Interviewer: The target is a sigma factor-like helix-turn-helix DNA-binding protein from Bacillota.

Target sequence: MEETVQIGLLYEVYGFMLTETQRALCEAYYYDDLSLSEIAEWRKISKQAVSIQLSRAVEKMNLFESHLGLLETEQCAKETLPLLAHAVESLPEEEALPARRALKRLSASLSRTRDVKDTHLPHTPERER

Starting nanobody, numbered sequentially like the target: EVQVVESGGGLVQPGGSLRLSCAASGFSNSNYILTMGWYRQAPGNQHERVAIIYSGGSTYIPDSVKGRFTISRDNAKNTGYLQMNSLKSEDTAVYYCAARIWKLLRQAYWGQGTQVTVSS

The predicted pose of the binder on its target:
């Protein structure tokens, strides 16, 4: 997996746990394709300092994943839940119905761990004070 | 079927003001706009970044429009705004909004553009 794709996946899961500064740098570099030089000029710091701060943000997200495994769990669910759903459809309806309910419940629970709309995000202005 | 729609363009005299709006829709209510940016293109030119607002509220505004343009967002309405003041003829362009949505970050969603014309 390309490093940029992996960092994007980590950011989708752990970006809310980074500081506002780390988030701005990651977003500018990895999503908006600002160069290290452009970011350095924007933030009034050296190009090397930008690179170090980006590396520290990536290291922090990797540390979170090493302890929490949320990205690995999400990827496993993406691969396995459709297979289970397919297998359930070969059962008689009486047996399939409770299995479909169980799969629906599990899928909903996993979606809540990625859902940040109603959670307190570190990057909200009230939280960054 | 995420959609991004700009509005607020038009004809204005030099020194005037316009406010552009960018509304994003078509994503689940568990998602939100992560970043939003404005870009412009005049005939024969490449796209130019005009303003970006990041998830924490930090903004990037290039020197060419710094002091004249400001960017803001209303997260409850999934809408961003570009306030353009002290407009000059060189600001004439089609203005595009681009948004990135939480959990859909690998793809930026672009509007169709809105024409801004600064002319006497």
């Amino acid at each position: 997996m390309e490093e940029t794709v992996q960092i994007g996946l980590l950011y989708e899961v752990y970006g809310f746990m980074l500081t506002e500064t780390q988030r701005a740098l990651c977003e500018a570099y990895y999503y908006d394709d600002l160069s290290l030089s452009e970011i350095a000029e924007w933030r009034k710091i050296s190009k090397q300092a930008v690179s170090i701060q980006l590396s520290r943000a990536v290291e922090k997200m990797n540390l979170f994943e090493s302890h929490l495994g949320l990205l690995e769990t999400e990827q496993c669910a993406k691969e396995t839940l459709p297979l289970l759903a397919h297998a359930v459809e070969s059962l008689p309806e009486e047996e399939a119905l409770p299995a479909r309910r169980a799969l629906k419940r599990l899928s909903a629970s996993l979606s809540r761990t990625r859902d940040v709309k109603d959670t307190h995000l570190p990057h909200t202005p009230e939280r960054e004070r | 079927e995420v959609q991004v729609v700009e509005s607020g363009g038009g004809l204005v005299q030099p020194g005037g003001s316009l406010r552009l709006s960018c509304a994003a829709s078509g994503f689940s209510n568990s998602n939100y706009i992560l970043t939003m940016g404005w870009y412009r293109q005049a005939p024969g030119n490449q796209h130019e970044r005009v303003a970006i607002i990041y998830s924490g509220g930090s903004t990037y505004i290039p020197d060419s429009v710094k002091g004249r343009f400001t960017i803001s967002r209303d997260n409850a309405k999934n809408t961003g705004y570009l306030q353009m003041n002290s407009l000059k003829s060189e600001d004439t362009a089609v203005y595009y909004c681009a948004a990135r949505i939480w959990k859909l970050l690998r793809q930026a969603y672009w509007g169709q553009g809105t024409q801004v014309t600064v002319s006497s």

All structures and binding effects here are computed rather than measured, and may be mistaken.

The first mutant is S58R+L105F. Binder Ser58 in CDR2 grazes target Glu20, Ala24 and Arg43, while Leu105 in CDR3 rests against target Glu12 and Tyr31. What happens?

Designer: Predicted binding is far weaker than for the starting design, which we keep. No reliable pose emerges. Either larger side chain might crowd the interface, but their effects cannot be separated here.

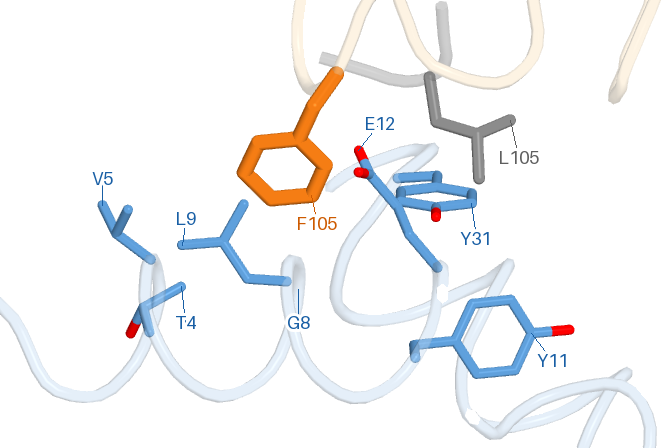
L105F near target Glu12 and Tyr31, with the old side chain gray, the new one orange and target residues blue. Each close-up shows one of several predicted models, with close polar atoms joined by dashes; the text follows the consensus of the predictions, so the two can differ.

Interviewer: What about R100K? This CDR3 arginine lies against target Tyr31, hydrogen-bonds to its backbone and forms a salt bridge with target Asp32.

Designer: It is predicted to be tolerated, without a gain, so Arg100 stays. The pose shifts, yet lysine makes the same contacts, suggesting that either long, positive side chain can serve.

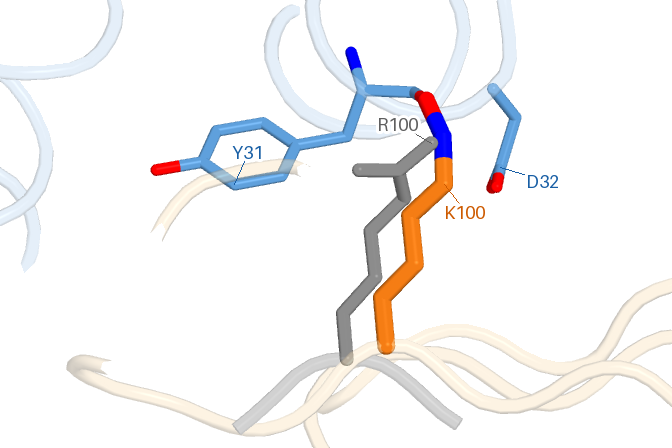
R100K beside target Tyr31 and Asp32.

Interviewer: In N29Q+S55T, binder Asn29 in CDR1 starts out brushing target Lys117, and Ser55 in CDR2 hydrogen-bonds to target Glu27 through both backbone and side chain.

Designer: Predicted affinity is lower, and neither mutation is kept. Binder Gln29 gains a backbone hydrogen bond to target Lys117, but Thr55 loses the bonds to target Glu27 as the pose moves. Threonine's extra methyl may disturb their geometry, though it is not tested alone.

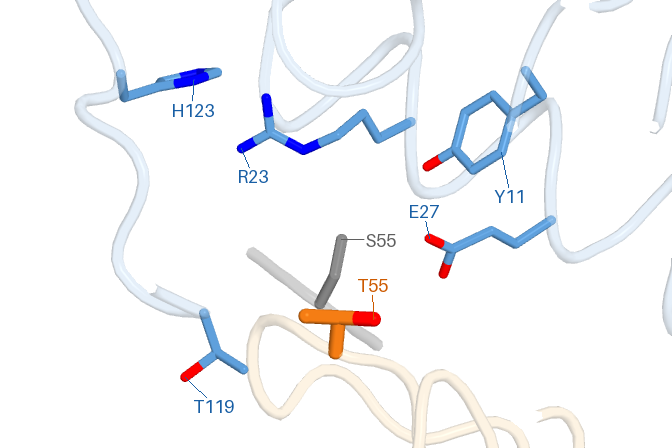
S55T with target Arg23, Glu27 and His123.

Interviewer: How does G56I+R106F fare? Binder Gly56 in CDR2 lightly contacts target Glu20, Arg23 and His123, and Arg106 in CDR3 skims target Leu9 and Glu12.

Designer: It is far inferior by the score and is dropped. With no dependable pose, I can only suggest that replacing glycine strains the loop, or that losing a positive charge near an acidic surface is costly.

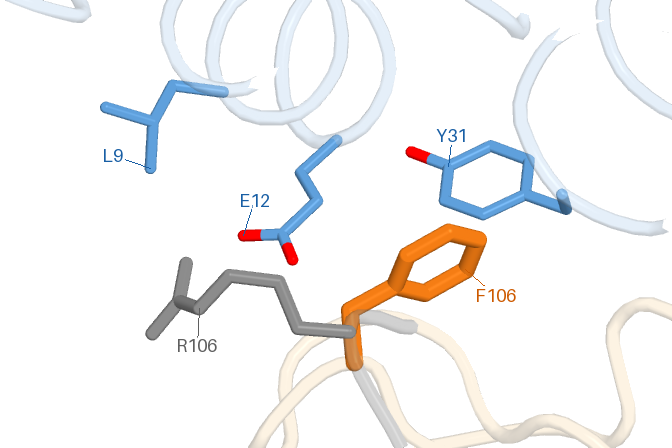
R106F laid onto the earlier pose, near target Leu9, Glu12 and Tyr31.

Interviewer: And S55V+W102N? Binder Ser55 has those bonds to target Glu27, while Trp102 in CDR3 leans on target Glu12 and Val116.

Designer: The predicted effect is strongly negative, so the starting design stands. The mutant cannot be placed reliably. Valine lacks serine's hydroxyl and asparagine lacks tryptophan's broad ring, and either loss could matter.

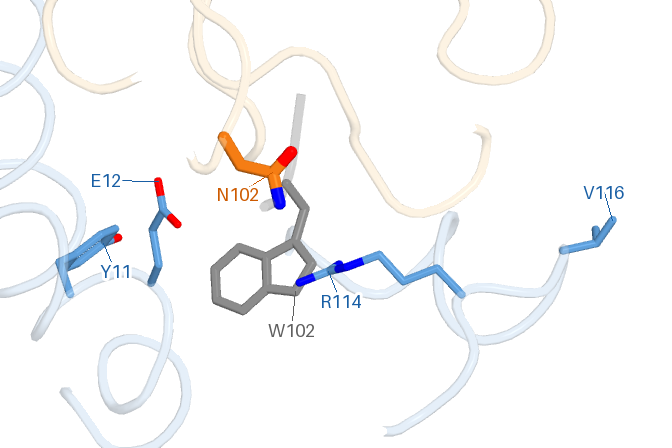
W102N with target Tyr11, Glu12 and Val116.

Interviewer: Y32R replaces a CDR1 tyrosine that sits against target Val116. What follows?

Designer: Predicted affinity is higher, making this the best design so far. The pose shifts and binder Arg32 has no consistent partner, so its contacts do not explain the gain. Added positive charge may suit the generally acidic site.

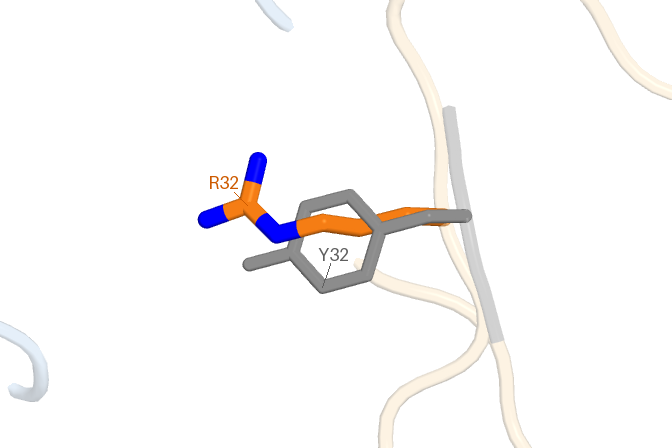
Y32R, with the old binder laid onto the new pose and no target residue close enough to draw.

Interviewer: On that background comes S58K. Binder Ser58 makes only glancing contact with target Glu20, Ala24, Trp42 and Arg43.

Designer: That is predicted to be severely damaging, and serine stays. There is no trustworthy pose to inspect, but a long, positive side chain may fit poorly here, through crowding or repulsion from target Arg43.

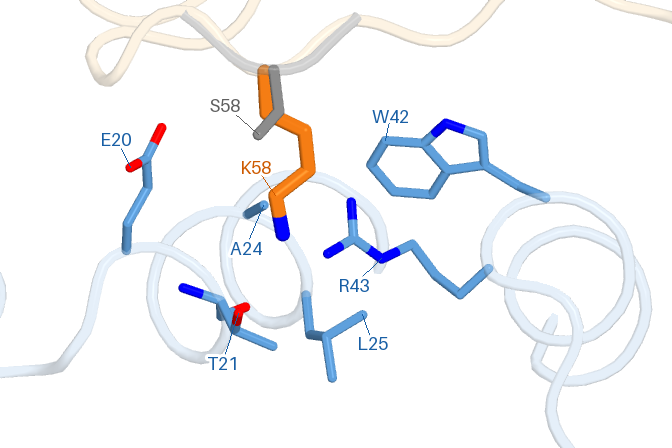
S58K laid onto the earlier pose, near target Glu20, Ala24, Trp42 and Arg43.

Interviewer: I52H+G57K alters CDR2, where Ile52 presses against target Asp32 and Gly57 just reaches target Glu20. How does it compare?

Designer: Predicted binding is stronger, and both mutations carry forward. In a shifted pose, binder His52 hydrogen-bonds to target Asp32 and contacts target Leu34, while Lys57 finds no lasting partner. Binder Thr35 also bonds to target Asp32, and binder Lys103 gains a backbone bond to target Glu12, although binder Leu105 loses its packing. A polar ring plausibly suits the carboxylate better than a hydrocarbon does, but the pair does not isolate that effect.

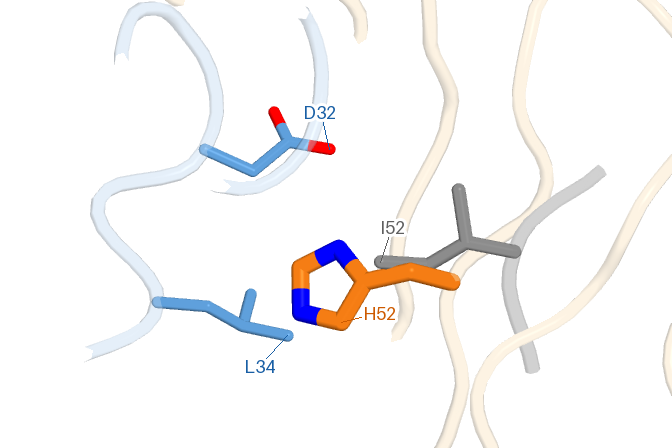
I52H beside target Asp32 and Leu34.

Interviewer: Y54F removes a hydroxyl from CDR2. At this point Tyr54 nestles against target Glu27, Ala28 and Trp42.

Designer: The predicted effect is positive, so Phe54 joins the best design so far. The ring keeps those contacts. Binder Tyr60 now meets target Glu38 and binder Leu105 regains its packing, while some contacts go, including the salt bridge from binder Arg100 to target Asp32. The tyrosine's initial hydrogen bond to that aspartate is already absent before this mutation, so removing the hydroxyl may avoid burying an unpaired polar group.

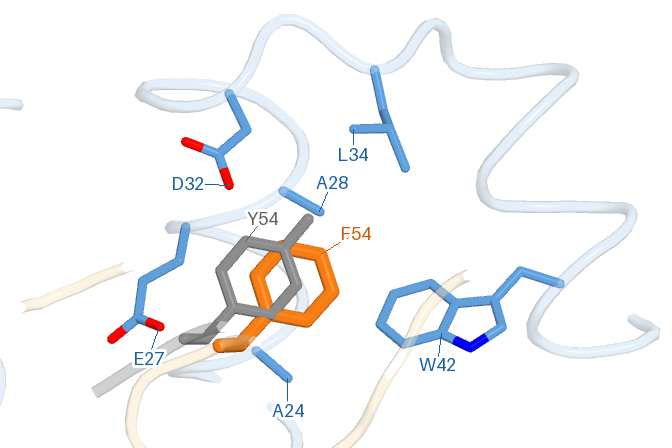
Y54F among target Glu27, Ala28, Asp32 and Trp42.

Interviewer: What does K57G+L105G do? Binder Lys57 has no regular contact, and binder Leu105 lies against target Glu12 and Tyr31.

Designer: This mutant is superior by the score and is adopted. Binder Gly57 stays unengaged, and Gly105 only brushes the leucine's former partners. As the pose adjusts, binder Arg100 forms salt bridges with target Asp32 and Asp33, and binder Leu34 meets target Tyr31. Less bulk or more flexibility may let the loops settle, though neither mutation can take sole credit.

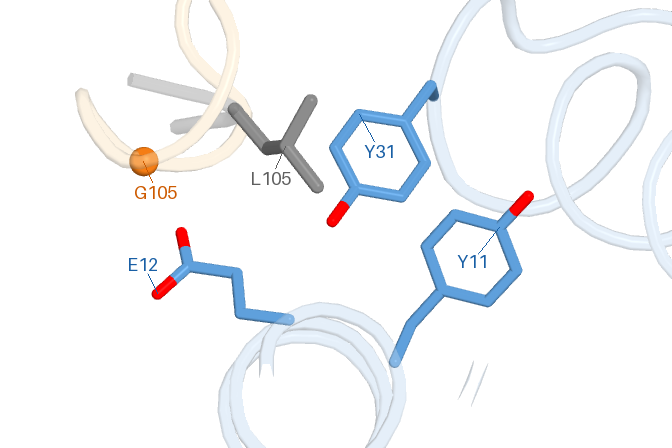
L105G near target Tyr11, Glu12 and Tyr31.

Interviewer: Now take S58R alone, with binder Ser58 lightly touching target Ala24 and Trp42.

Designer: Predicted affinity is much lower, so it is set aside. Binder Arg58 forms a salt bridge with target Glu20 and lies against target Trp42, and binder Tyr60 bonds to target Glu41. However, the pose shifts, and binder Leu34, Thr35 and Phe54 all lose their packing against target Glu27. A long side chain here seems to displace the central contacts, which fits both earlier mutants at this position.

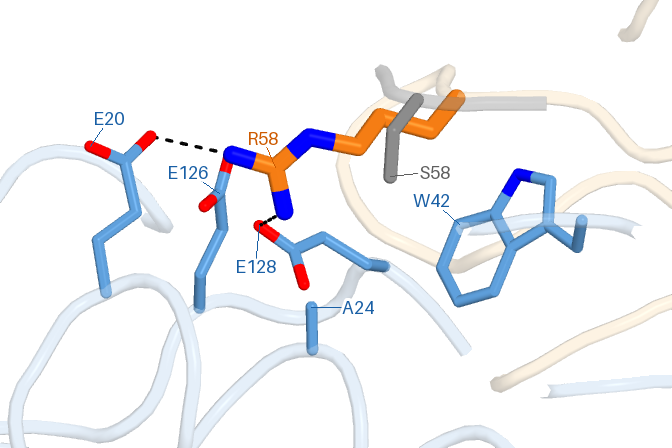
S58R with target Glu20, Ala24 and Trp42.

Interviewer: K103R+L104G changes CDR3. Lys103 forms a salt bridge with target Asp115 close to the like charge of target Arg114, while Leu104 grazes target Glu12. What is the result?

Designer: Predicted binding is about the same, and the pair is not kept. Binder Arg103 lies against target Glu12 instead, and Gly104 still grazes it. Losing both an attraction and a repulsion may roughly balance out.

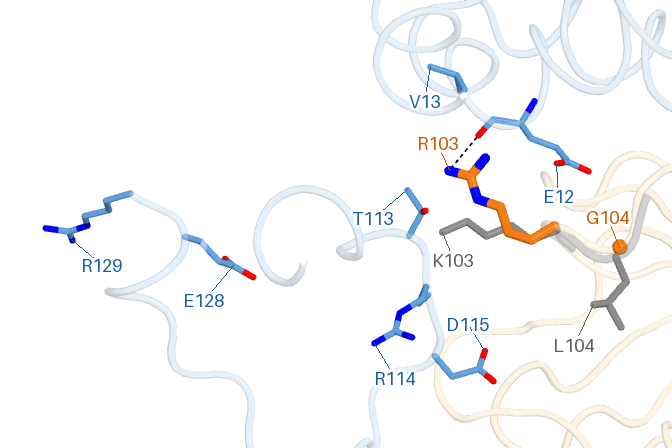
K103R+L104G near target Glu12, Arg114 and Asp115.

Interviewer: And R32L+G56S? Binder Arg32 now rests on target Pro125, and binder Gly56 skims target Glu20 and Pro122.

Designer: The predicted effect is neutral, leaving the best design so far unchanged. Binder Leu32 contacts target Leu121, and Ser56 just reaches target Ala24. One packing contact may substitute for another, so a charge at binder position 32 seems dispensable in this combination.

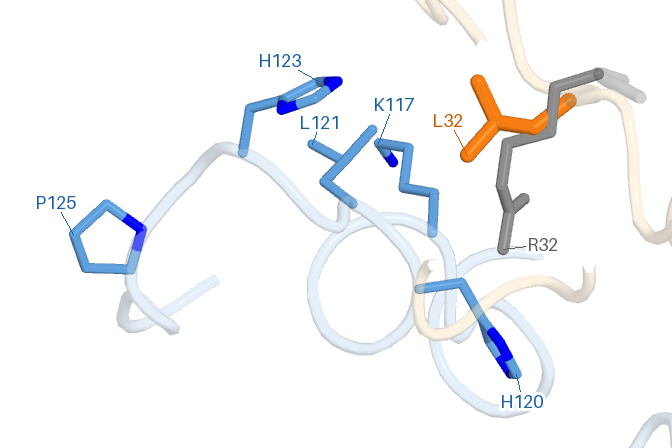
R32L with target Leu121, His123 and Pro125.

Interviewer: W102R replaces the CDR3 tryptophan, currently against target Tyr11 and Glu12. How does that go?

Designer: Predicted affinity hardly changes, and Trp102 stays. Arginine finds no stable contact in the shifted pose. Binder Arg106 trades its salt bridge with target Asp33 for a hydrogen bond to the backbone of target Thr4. The loop may rearrange enough to offset the missing ring.

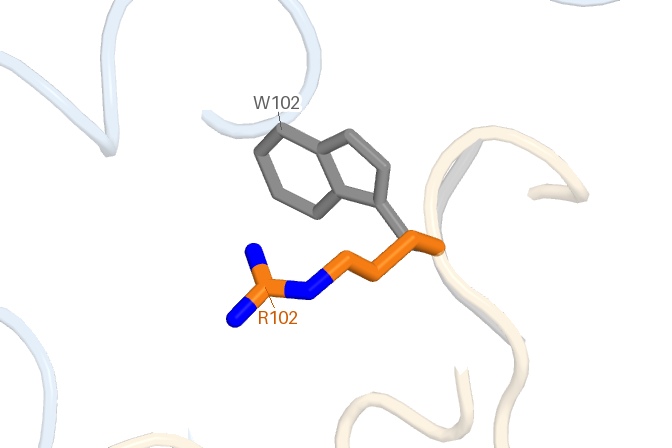
W102R, with the old binder laid onto the new pose and no target residue close enough to draw.

Interviewer: Consider Y60R+K103R. Tyr60 in CDR2 lies across target Leu34, Glu38 and Trp42, and binder Lys103 pairs with target Asp115 beside target Arg114.

Designer: Predicted binding is weaker, so both are left out. Binder Arg60 still contacts target Leu34 and Trp42 and forms a salt bridge with target Glu38. Binder Arg103 keeps the pairing with target Asp115 and bonds to the backbone of target Arg114, still near its positive charge. But the pose moves, and binder Phe54 loses contact with target Asp32. Since K103R is tolerated in another pair, losing the aromatic ring is the likelier cause, though unproven.

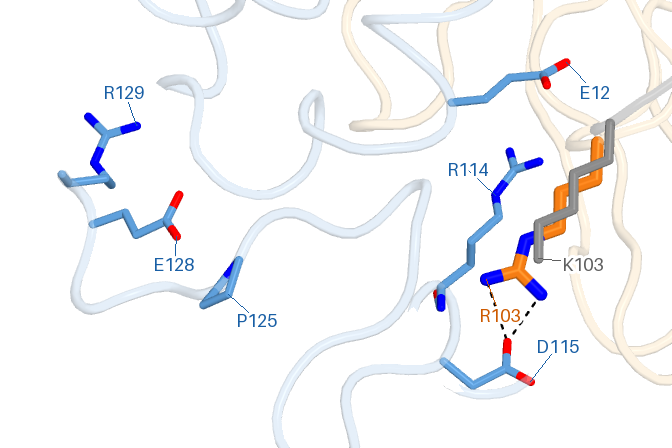
K103R beside target Glu12, Arg114 and Asp115.

Interviewer: What about N31K, at a CDR1 asparagine with no persistent target contact?

Designer: It is level by the score and is not adopted. Lysine finds no partner either, probably because this position lies outside the interface. Binder Arg106 loses its salt bridge with target Asp33 at no evident cost.

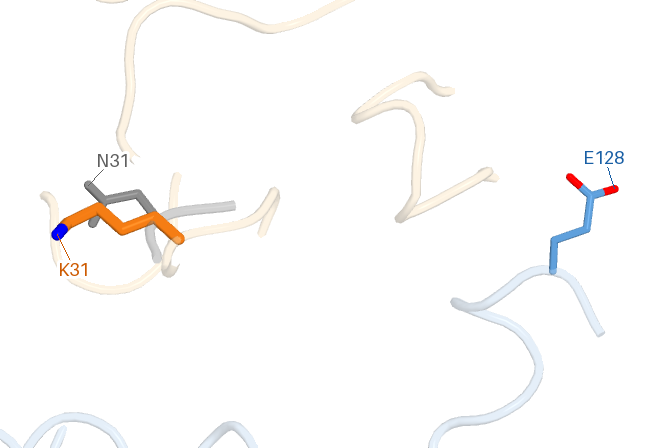
N31K near target Glu128.

Interviewer: Which design ranks highest overall?

Designer: The one carrying Y32R+I52H+Y54F+L105G, with binder position 57 back to glycine. Its predicted binding is far stronger than the starting design's, and its interface is modelled with confidence.

Final sequence: EVQVVESGGGLVQPGGSLRLSCAASGFSNSNRILTMGWYRQAPGNQHERVAHIFSGGSTYIPDSVKGRFTISRDNAKNTGYLQMNSLKSEDTAVYYCAARIWKLGRQAYWGQGTQVTVSS

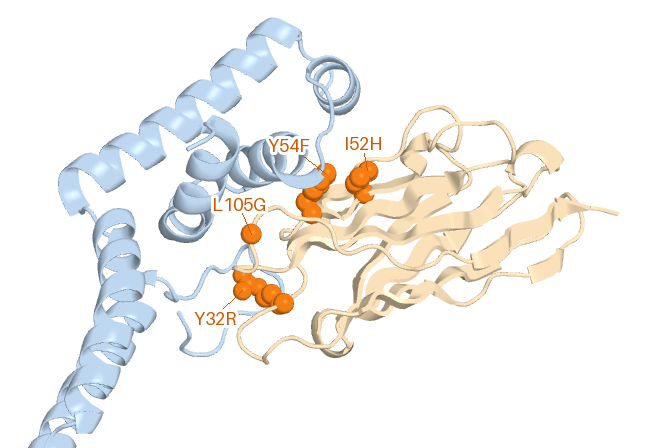
The whole final complex, with the target pale blue, the binder pale orange and side chains that differ from the start as orange spheres.

Interviewer: What does this target want from a binder?

Designer: The predictions favor hydrogen-bond donors and positive charges placed precisely against its acidic residues. Binder Thr35 and His52 bond to target Asp32, and binder Ser55 to target Glu27. Binder Arg100 pairs with target Asp32 and Asp33, with lysine tolerated in the starting design. Framework Arg49, never varied, pairs with target Glu38.

They also favor aromatic packing around target Trp42, supplied by binder Phe54, which also covers target Ala28, and binder Tyr60, which also covers target Leu34. Glycine appears to suit binder position 105, while positions 31 and 102 to 104 accept the substitutions tried, with the Y60R pair as the exception, along with the S55V pair.

Above all, the predictions argue against lysine or arginine at binder position 58, where small serine is preferred. Paired mutants also caution against branched residues at binder position 55 and against G56I+R106F. A new salt bridge does not ensure higher predicted affinity if the central packing is lost.